# Side-chain changes in a minibinder against a Phytophthora Knr4/Smi1-like protein

The target was a Knr4/Smi1-like domain-containing protein from *Phytophthora*, and the sequence used may represent a single domain of it. The binding site was a largely nonpolar helical surface, adjoined by a strand and bordered by charged residues. All structures and outcomes described here were computed, and none was tested by experiment.

Target sequence: MQHLDAISLGVFSYLQAHERVSRVESKPFVGATQVELGLWEQKNYPHVLPDDLKRFYSIANGLSVKWFAPFREGTTLVGHFLLNSLQDLQRLSITDLPSRCRSADKRRLDLRKISHKEIVGFSLDASPKYGTVALIYLEEEPQVWFRDLRGDWSFLAQTFTNYYRMMLTHLGIISWQTIFSDTGVDPMRKPWLYLFIPSRMLLDEQNARDQGQQE

Starting binder, 91 residues: NRKEKIIEKAEKAMERIAKKVKELAKKNPKGADRLLKRIELGFRAFHKIIKDLEDMDEDSDDIDEWEEMLELFEEELEDYVEKFEEAAKRR

Folding the sequences together gives this model.
């Protein structure tokens, strides 16, 4: 917990001290060895883990930190920082990225290069509650995309590090990834986001729309 | 009708908070800007949540949960105002 919290910008300690947080539950993950990393890359040839994700897995082979808040007559799960371990990186064969991605994100795709190819991805996080966060190999460097429960794709981050920081700034609140989808945040999850990170929410909604249109 | 009563209750609570905030801002000019900005942020978040409640079916089982969430928003703002008032008294 302590070492992972340091590379997580102190967010887990912040939650533990937060007066509206009743419990933080962390599952320990031992770091993956260089042998384990190499075997993964051999099994999934020609796909190589990006260096930043490989460094993360060397520290912790996965992530699961849940946090809870008092609500009504008990407590409720508000956030879950989740990253699949190496062995849980499930291979995805993606056939619908250009046809089902958010229109603002289509400009991130070179349709000439990908219209003829099977797109391979690996699930970083998969949940029946919000969807699948995937590491997607479009060019030499994989990107992080999100597929919601409707099956629609949206871009999240250029690198794993940027995705990890997005998760931290949204406190891992359940369904936070949907902020960046055309479907938008589940109304039942939106109050938790606005309660804990109201400034971040207002900024994200504005920036996502502006960046998609003005670039 | 039930959603309308929940919304009216929440809006009246925000009016009470706004009135108290105006009084505290007059008494404590050095901290007034920060107080007013924090409360404005809370009211903006509140109104976004109210819009989603307005779109719910009148018979939704989720309305009770949303009433509780609106009470949490109210409590958060009241707690901030109370902490501001206590700090101002110690000065």

The starting binder's second helix lay along target Lys190, Pro191, Tyr194, Pro198, Ser199 and Leu202. Its third helix covered target Phe71, Pro187, Met188, Pro191, Trp192 and Leu195, and reached the loop residues Glu19, Arg20 and Arg72. Each variant was made from, and compared with, the best design so far, termed the incumbent.

## 1. Variant R38E

R38E left the predicted ranking essentially unchanged. Position 38, in the binder's second helix, made no steady target contact as either arginine or glutamate, which probably explains why a charge reversal mattered so little. Binder Ile49 lost its contact with target Lys190 at no evident cost. The starting design remained the incumbent.

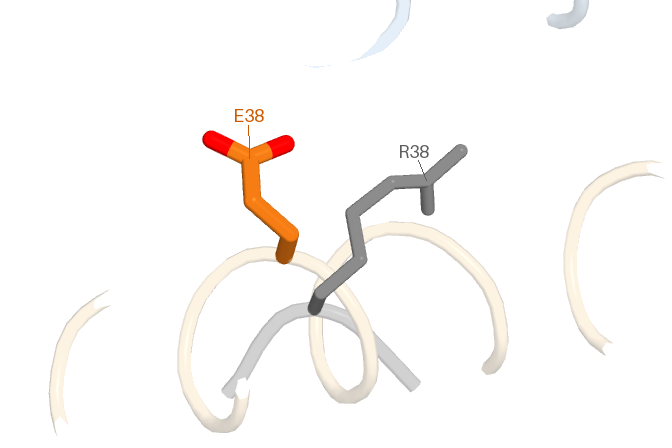
R38E, with no target residue near enough to draw; in the close-ups, old side chains are gray, new ones orange and target residues blue. Each close-up shows one of several predicted models, with close polar atoms joined by dashes; the discussion ignores those that don't recur across predictions.

## 2. Variant E68R/E76I

E68R/E76I, both in the third helix, was predicted to impair binding. Binder Arg68 still lay against target Phe71 and Arg72, but placed a positive charge beside the latter. Ile76 kept contact with target Arg20 and Leu195 while giving up the salt bridge to Arg20. Binder Ile49 also lost target Lys190, and Phe73 lost Pro191. Either change could have been responsible, since each removed an acid next to a target arginine. Neither was retained.

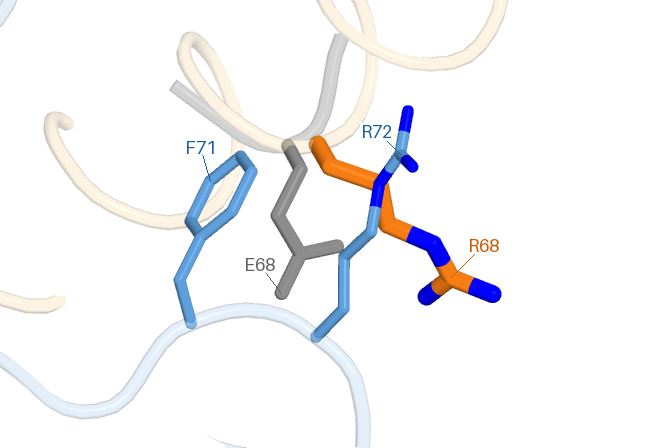
E68R beside target Phe71 and Arg72.

## 3. Variant I49V

With I49V, the modelled interface improved. In the second helix, binder Ile49 had touched target Lys190, Pro191 and Tyr194; valine, shorter by one carbon, touched only the last two. The smaller side chain may have fitted more comfortably against these two rings, although the contacts alone did not explain the gain. This variant became the incumbent.

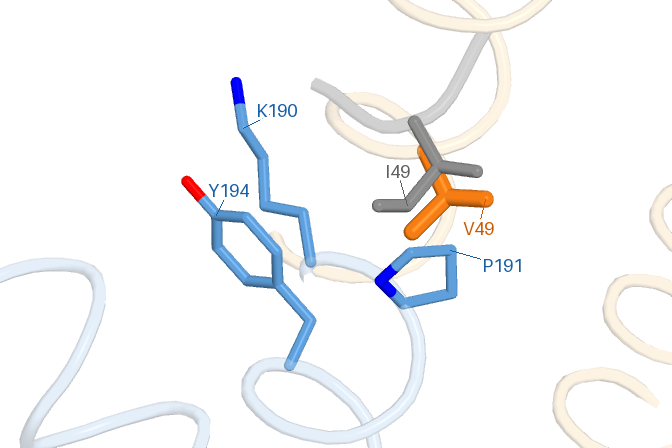
I49V with target Lys190, Pro191 and Tyr194.

## 4. Variant E65F

E65F came out ahead in the prediction. Glu65, in the binder's third helix, had rested on target Phe71 and Met188, neither of which could complement its charge. Phenylalanine preserved both contacts and extended to Pro191. An aromatic ring presumably suited this nonpolar patch better than a carboxylate, which is costly to strip of water. The change was carried forward with I49V.

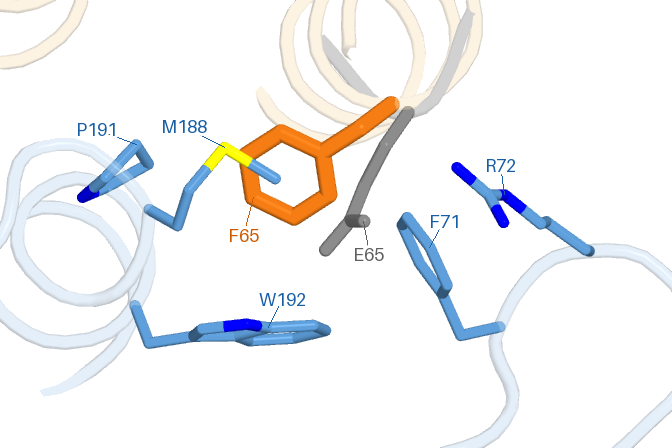
E65F among target Phe71, Arg72, Met188, Pro191 and Trp192.

## 5. Variant E76Y/D79E

The third-helix pair E76Y/D79E ranked worse and was discarded. Binder Tyr76 lay against target Arg20 and Leu195 but could not replace the glutamate's salt bridge to Arg20. Glu79 behaved like the aspartate before it, pairing with Arg20 while sitting near the like-charged target Glu19. The lost charge at position 76 was the likelier cause, consistent with variant 2, although neither variant isolated it.

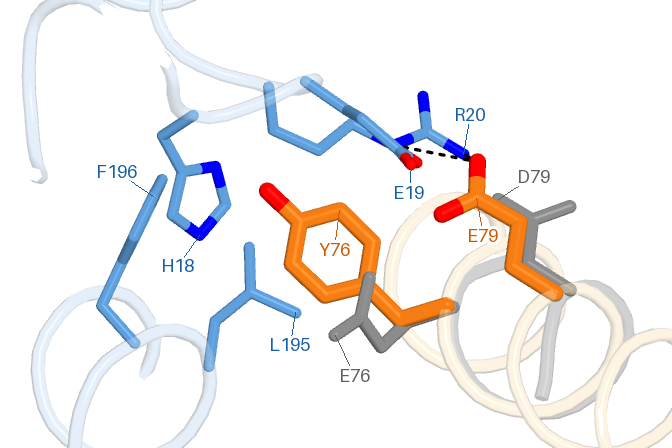
E76Y/D79E near target His18, Glu19, Arg20, Leu195 and Phe196.

## 6. Variant L41V/M69F

The modelled interface deteriorated with L41V/M69F. Val41, in the binder's second helix, maintained the contacts with target Pro198 and Ser199. In the third helix, Phe69 added target Leu195 to the methionine's partners, Phe71, Pro191 and Trp192. Binder Glu68 gained a salt bridge to target Arg72, but Val49 and Phe73 both lost target Pro191. A rigid ring replacing flexible methionine may have displaced its neighbours, though the valine could also have contributed. The incumbent was unchanged.

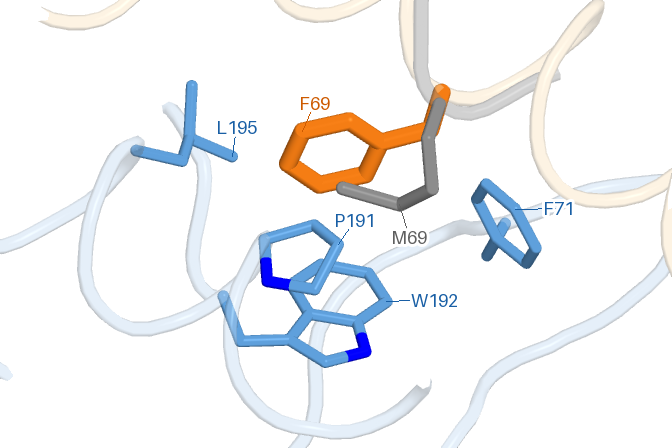
M69F against target Phe71, Pro191, Trp192 and Leu195.

## 7. Variant F65I

F65I was expected to reduce affinity. Isoleucine touched target Phe71 and Met188 but fell short of Pro191, and the variant fell behind even though binder Glu68 formed a salt bridge with target Arg72. Nonpolar character alone thus seemed insufficient at position 65, where the reach or flat face of the ring probably mattered. Phe65 was kept.

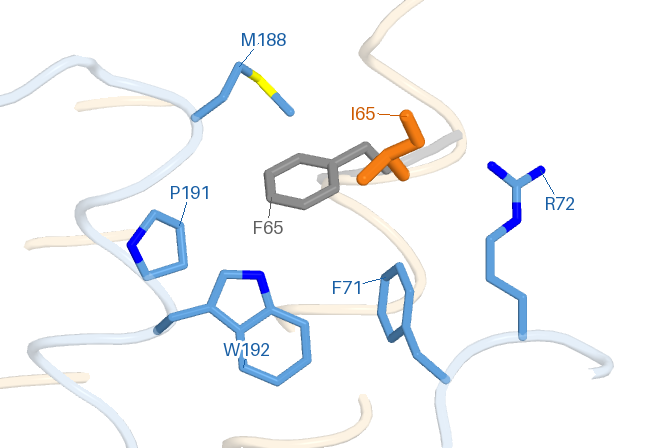
F65I with target Phe71, Arg72, Met188, Pro191 and Trp192.

## 8. Variant L41E

L41E made no appreciable difference to the prediction. Binder Leu41 had rested on target Pro198 and Ser199. Glutamate left Pro198, hydrogen-bonded to Ser199 and touched Leu202. The new interactions may have offset the lost one, or this position may simply have contributed little. The incumbent retained leucine.

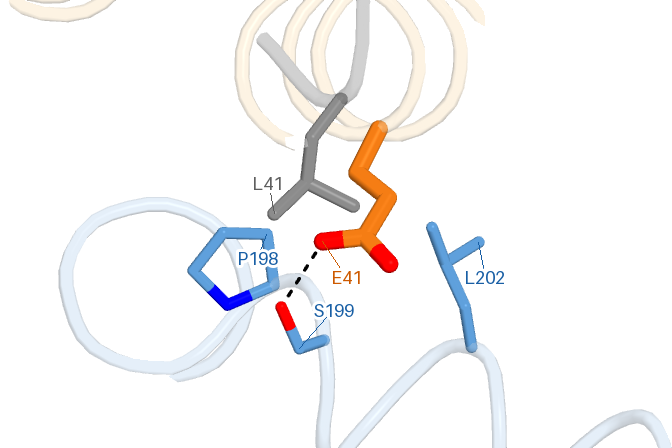
L41E beside target Pro198, Ser199 and Leu202.

## 9. Variant D52I/E68D

D52I/E68D was predicted to improve binding. In the second helix, Ile52 exchanged the aspartate's salt bridge with target Lys190 for packing against Pro187, Lys190 and Tyr194. In the third, Asp68 stayed against target Phe71 and Arg72 and formed a salt bridge with the arginine.

Broader nonpolar coverage and a well-placed charge were both plausible benefits, and their contributions could not be separated. Binder Phe65 no longer touched target Pro191, so that contact was evidently not essential in this background. Both changes joined I49V and E65F in the incumbent.

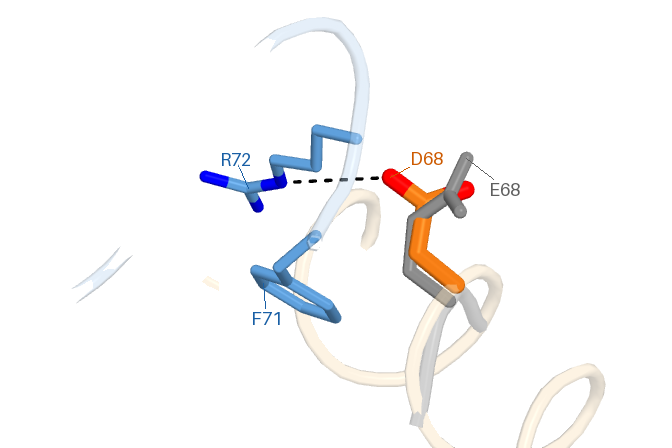
E68D next to target Phe71 and Arg72.

## 10. Variant D62Q

D62Q ranked level with the incumbent and was not adopted. Position 62, in the binder's third helix, touched target Met188 as either aspartate or glutamine. With no charged partner there, removing the negative charge apparently had little consequence.

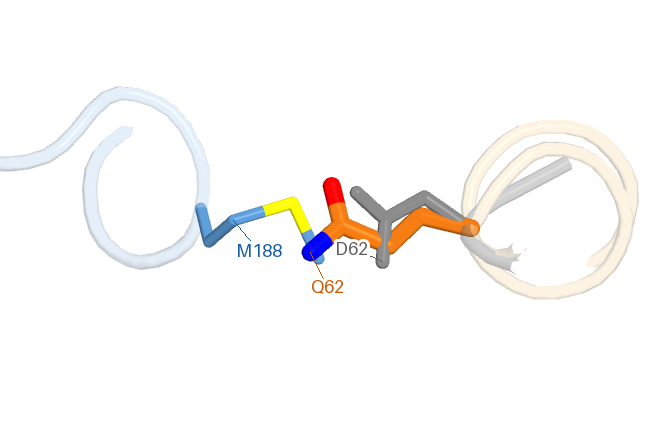
D62Q beside target Met188.

## 11. Variant M69W/F73L

M69W/F73L came out far behind in the prediction. Binder Trp69 kept the methionine's contacts and added target Leu195. One helical turn away, Leu73 held only Leu195, losing the phenylalanine's contacts with target Pro191 and Tyr194.

Contacts along the second helix shifted too. Binder Arg44 and Lys48 left target Leu202, Leu41 left Ser199, and Lys48 came near the like-charged Lys190. New interactions of binder Arg38 with target Pro198, and of Arg44 with Glu205, did not compensate. Extra bulk at 69, reduced coverage at 73, or both may have disturbed how the helices sat on the target. The pair was discarded.

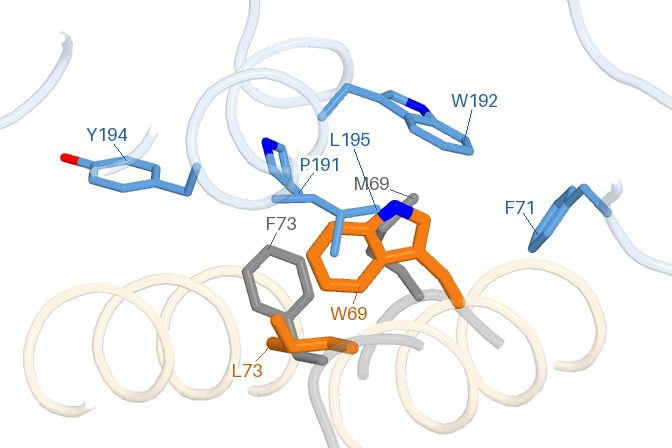
M69W/F73L with target Phe71, Pro191, Trp192, Tyr194 and Leu195.

## 12. Variant D79E

On its own, D79E left the modelled interface about as favorable as before and was not retained. The longer acid preserved both the salt bridge to target Arg20 and the proximity to Glu19. This strengthened the inference that E76Y had caused the setback in variant 5, although the incumbent had since changed.

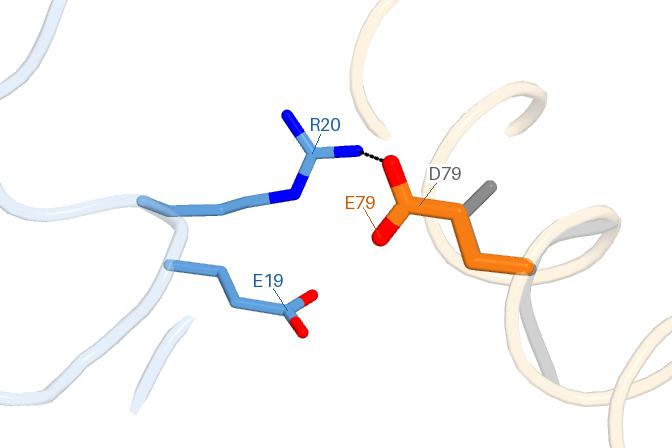
D79E near target Glu19 and Arg20.

## 13. Variant N28V/D62Q

N28V/D62Q ranked neither better nor worse. Position 28, in a binder loop, had no steady target contact before or after the change, and Gln62 again touched target Met188. The result agreed with variant 10, and the incumbent stood.

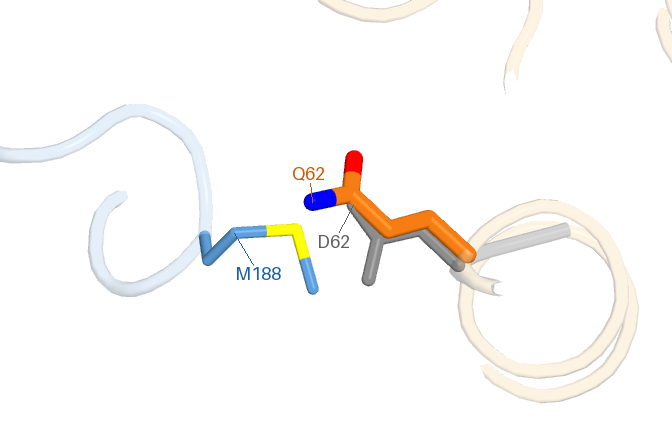
D62Q with target Met188.

## 14. Variant V49F/F65S

V49F/F65S ranked far worse and was rejected. The binder could no longer be placed on the target with confidence, so no new contacts could be assigned. Phenylalanine may have been too large for the space that Val49 occupied against target Pro191 and Tyr194, while serine offered little to cover Phe71 and Met188. Both explanations fitted earlier variants, but neither was isolated.

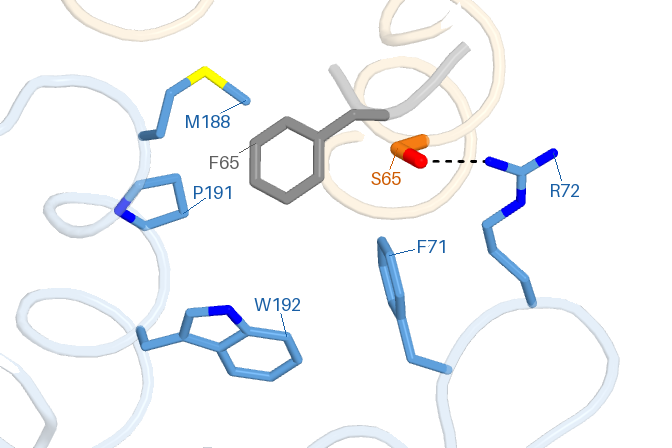
F65S with target Phe71, Arg72, Met188, Pro191 and Trp192.

## 15. Variant L41A

L41A was expected to leave affinity much the same and was not adopted. Alanine still touched target Pro198 and Ser199, and binder Arg38 and Ala45 also met Pro198. Elsewhere, binder Ile52 lost target Pro187 and Tyr194, and Trp66 lost Pro187. Together with L41E, this suggested that position 41 tolerated quite different side chains.

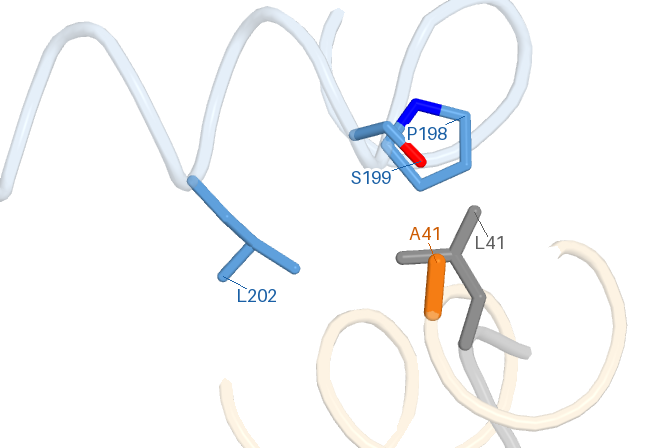
L41A near target Pro198, Ser199 and Leu202.

## The best design and the preferences of the site

The best design was variant 9, carrying I49V/D52I/E65F/E68D. It ranked far better than the starting binder, and its interface was predicted with confidence.

Final sequence: NRKEKIIEKAEKAMERIAKKVKELAKKNPKGADRLLKRIELGFRAFHKVIKILEDMDEDSDDIDFWEDMLELFEEELEDYVEKFEEAAKRR

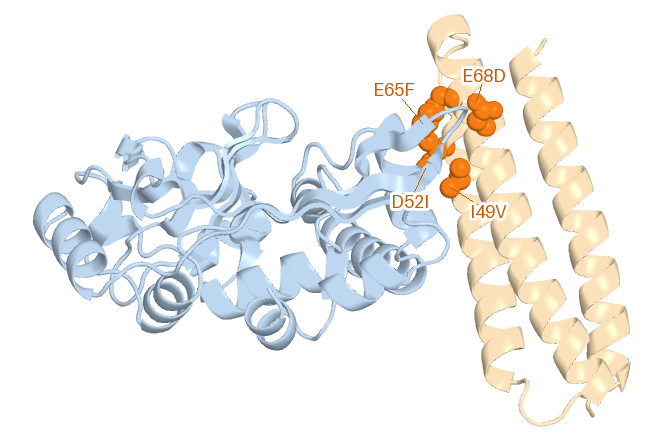
The final complex, with the target pale blue, the binder pale orange and side chains that differ from the start as orange spheres.

The predictions favored a closely fitted nonpolar core over target Phe71, Pro187, Met188, Pro191, Trp192, Tyr194 and Leu195. The clearest preferences in the binder were a compact valine at 49 and an aromatic ring at 65. Flexible Met69 and aromatic Phe73 appeared worth preserving, and Ile52 extended the nonpolar surface, though these positions were varied only in pairs. Binder Trp66 and Leu72 also belonged to the core but were never changed.

Around this core, the predictions favored acids facing the target's arginines: binder Asp68 at Arg72, and Glu76 at Arg20, which also paired with Glu75 and Asp79 in the final model. Binder Lys48 formed a further, untested salt bridge with target Glu205. Positions 28, 38, 41 and 62 tolerated change without evident gain, as did 79 when it stayed acidic.

The changes to avoid, on this computed evidence, were replacing the ring at 65 and, less certainly, placing aromatic bulk at 49 or 69, shrinking Phe73, or removing the negative charge at 68 or 76.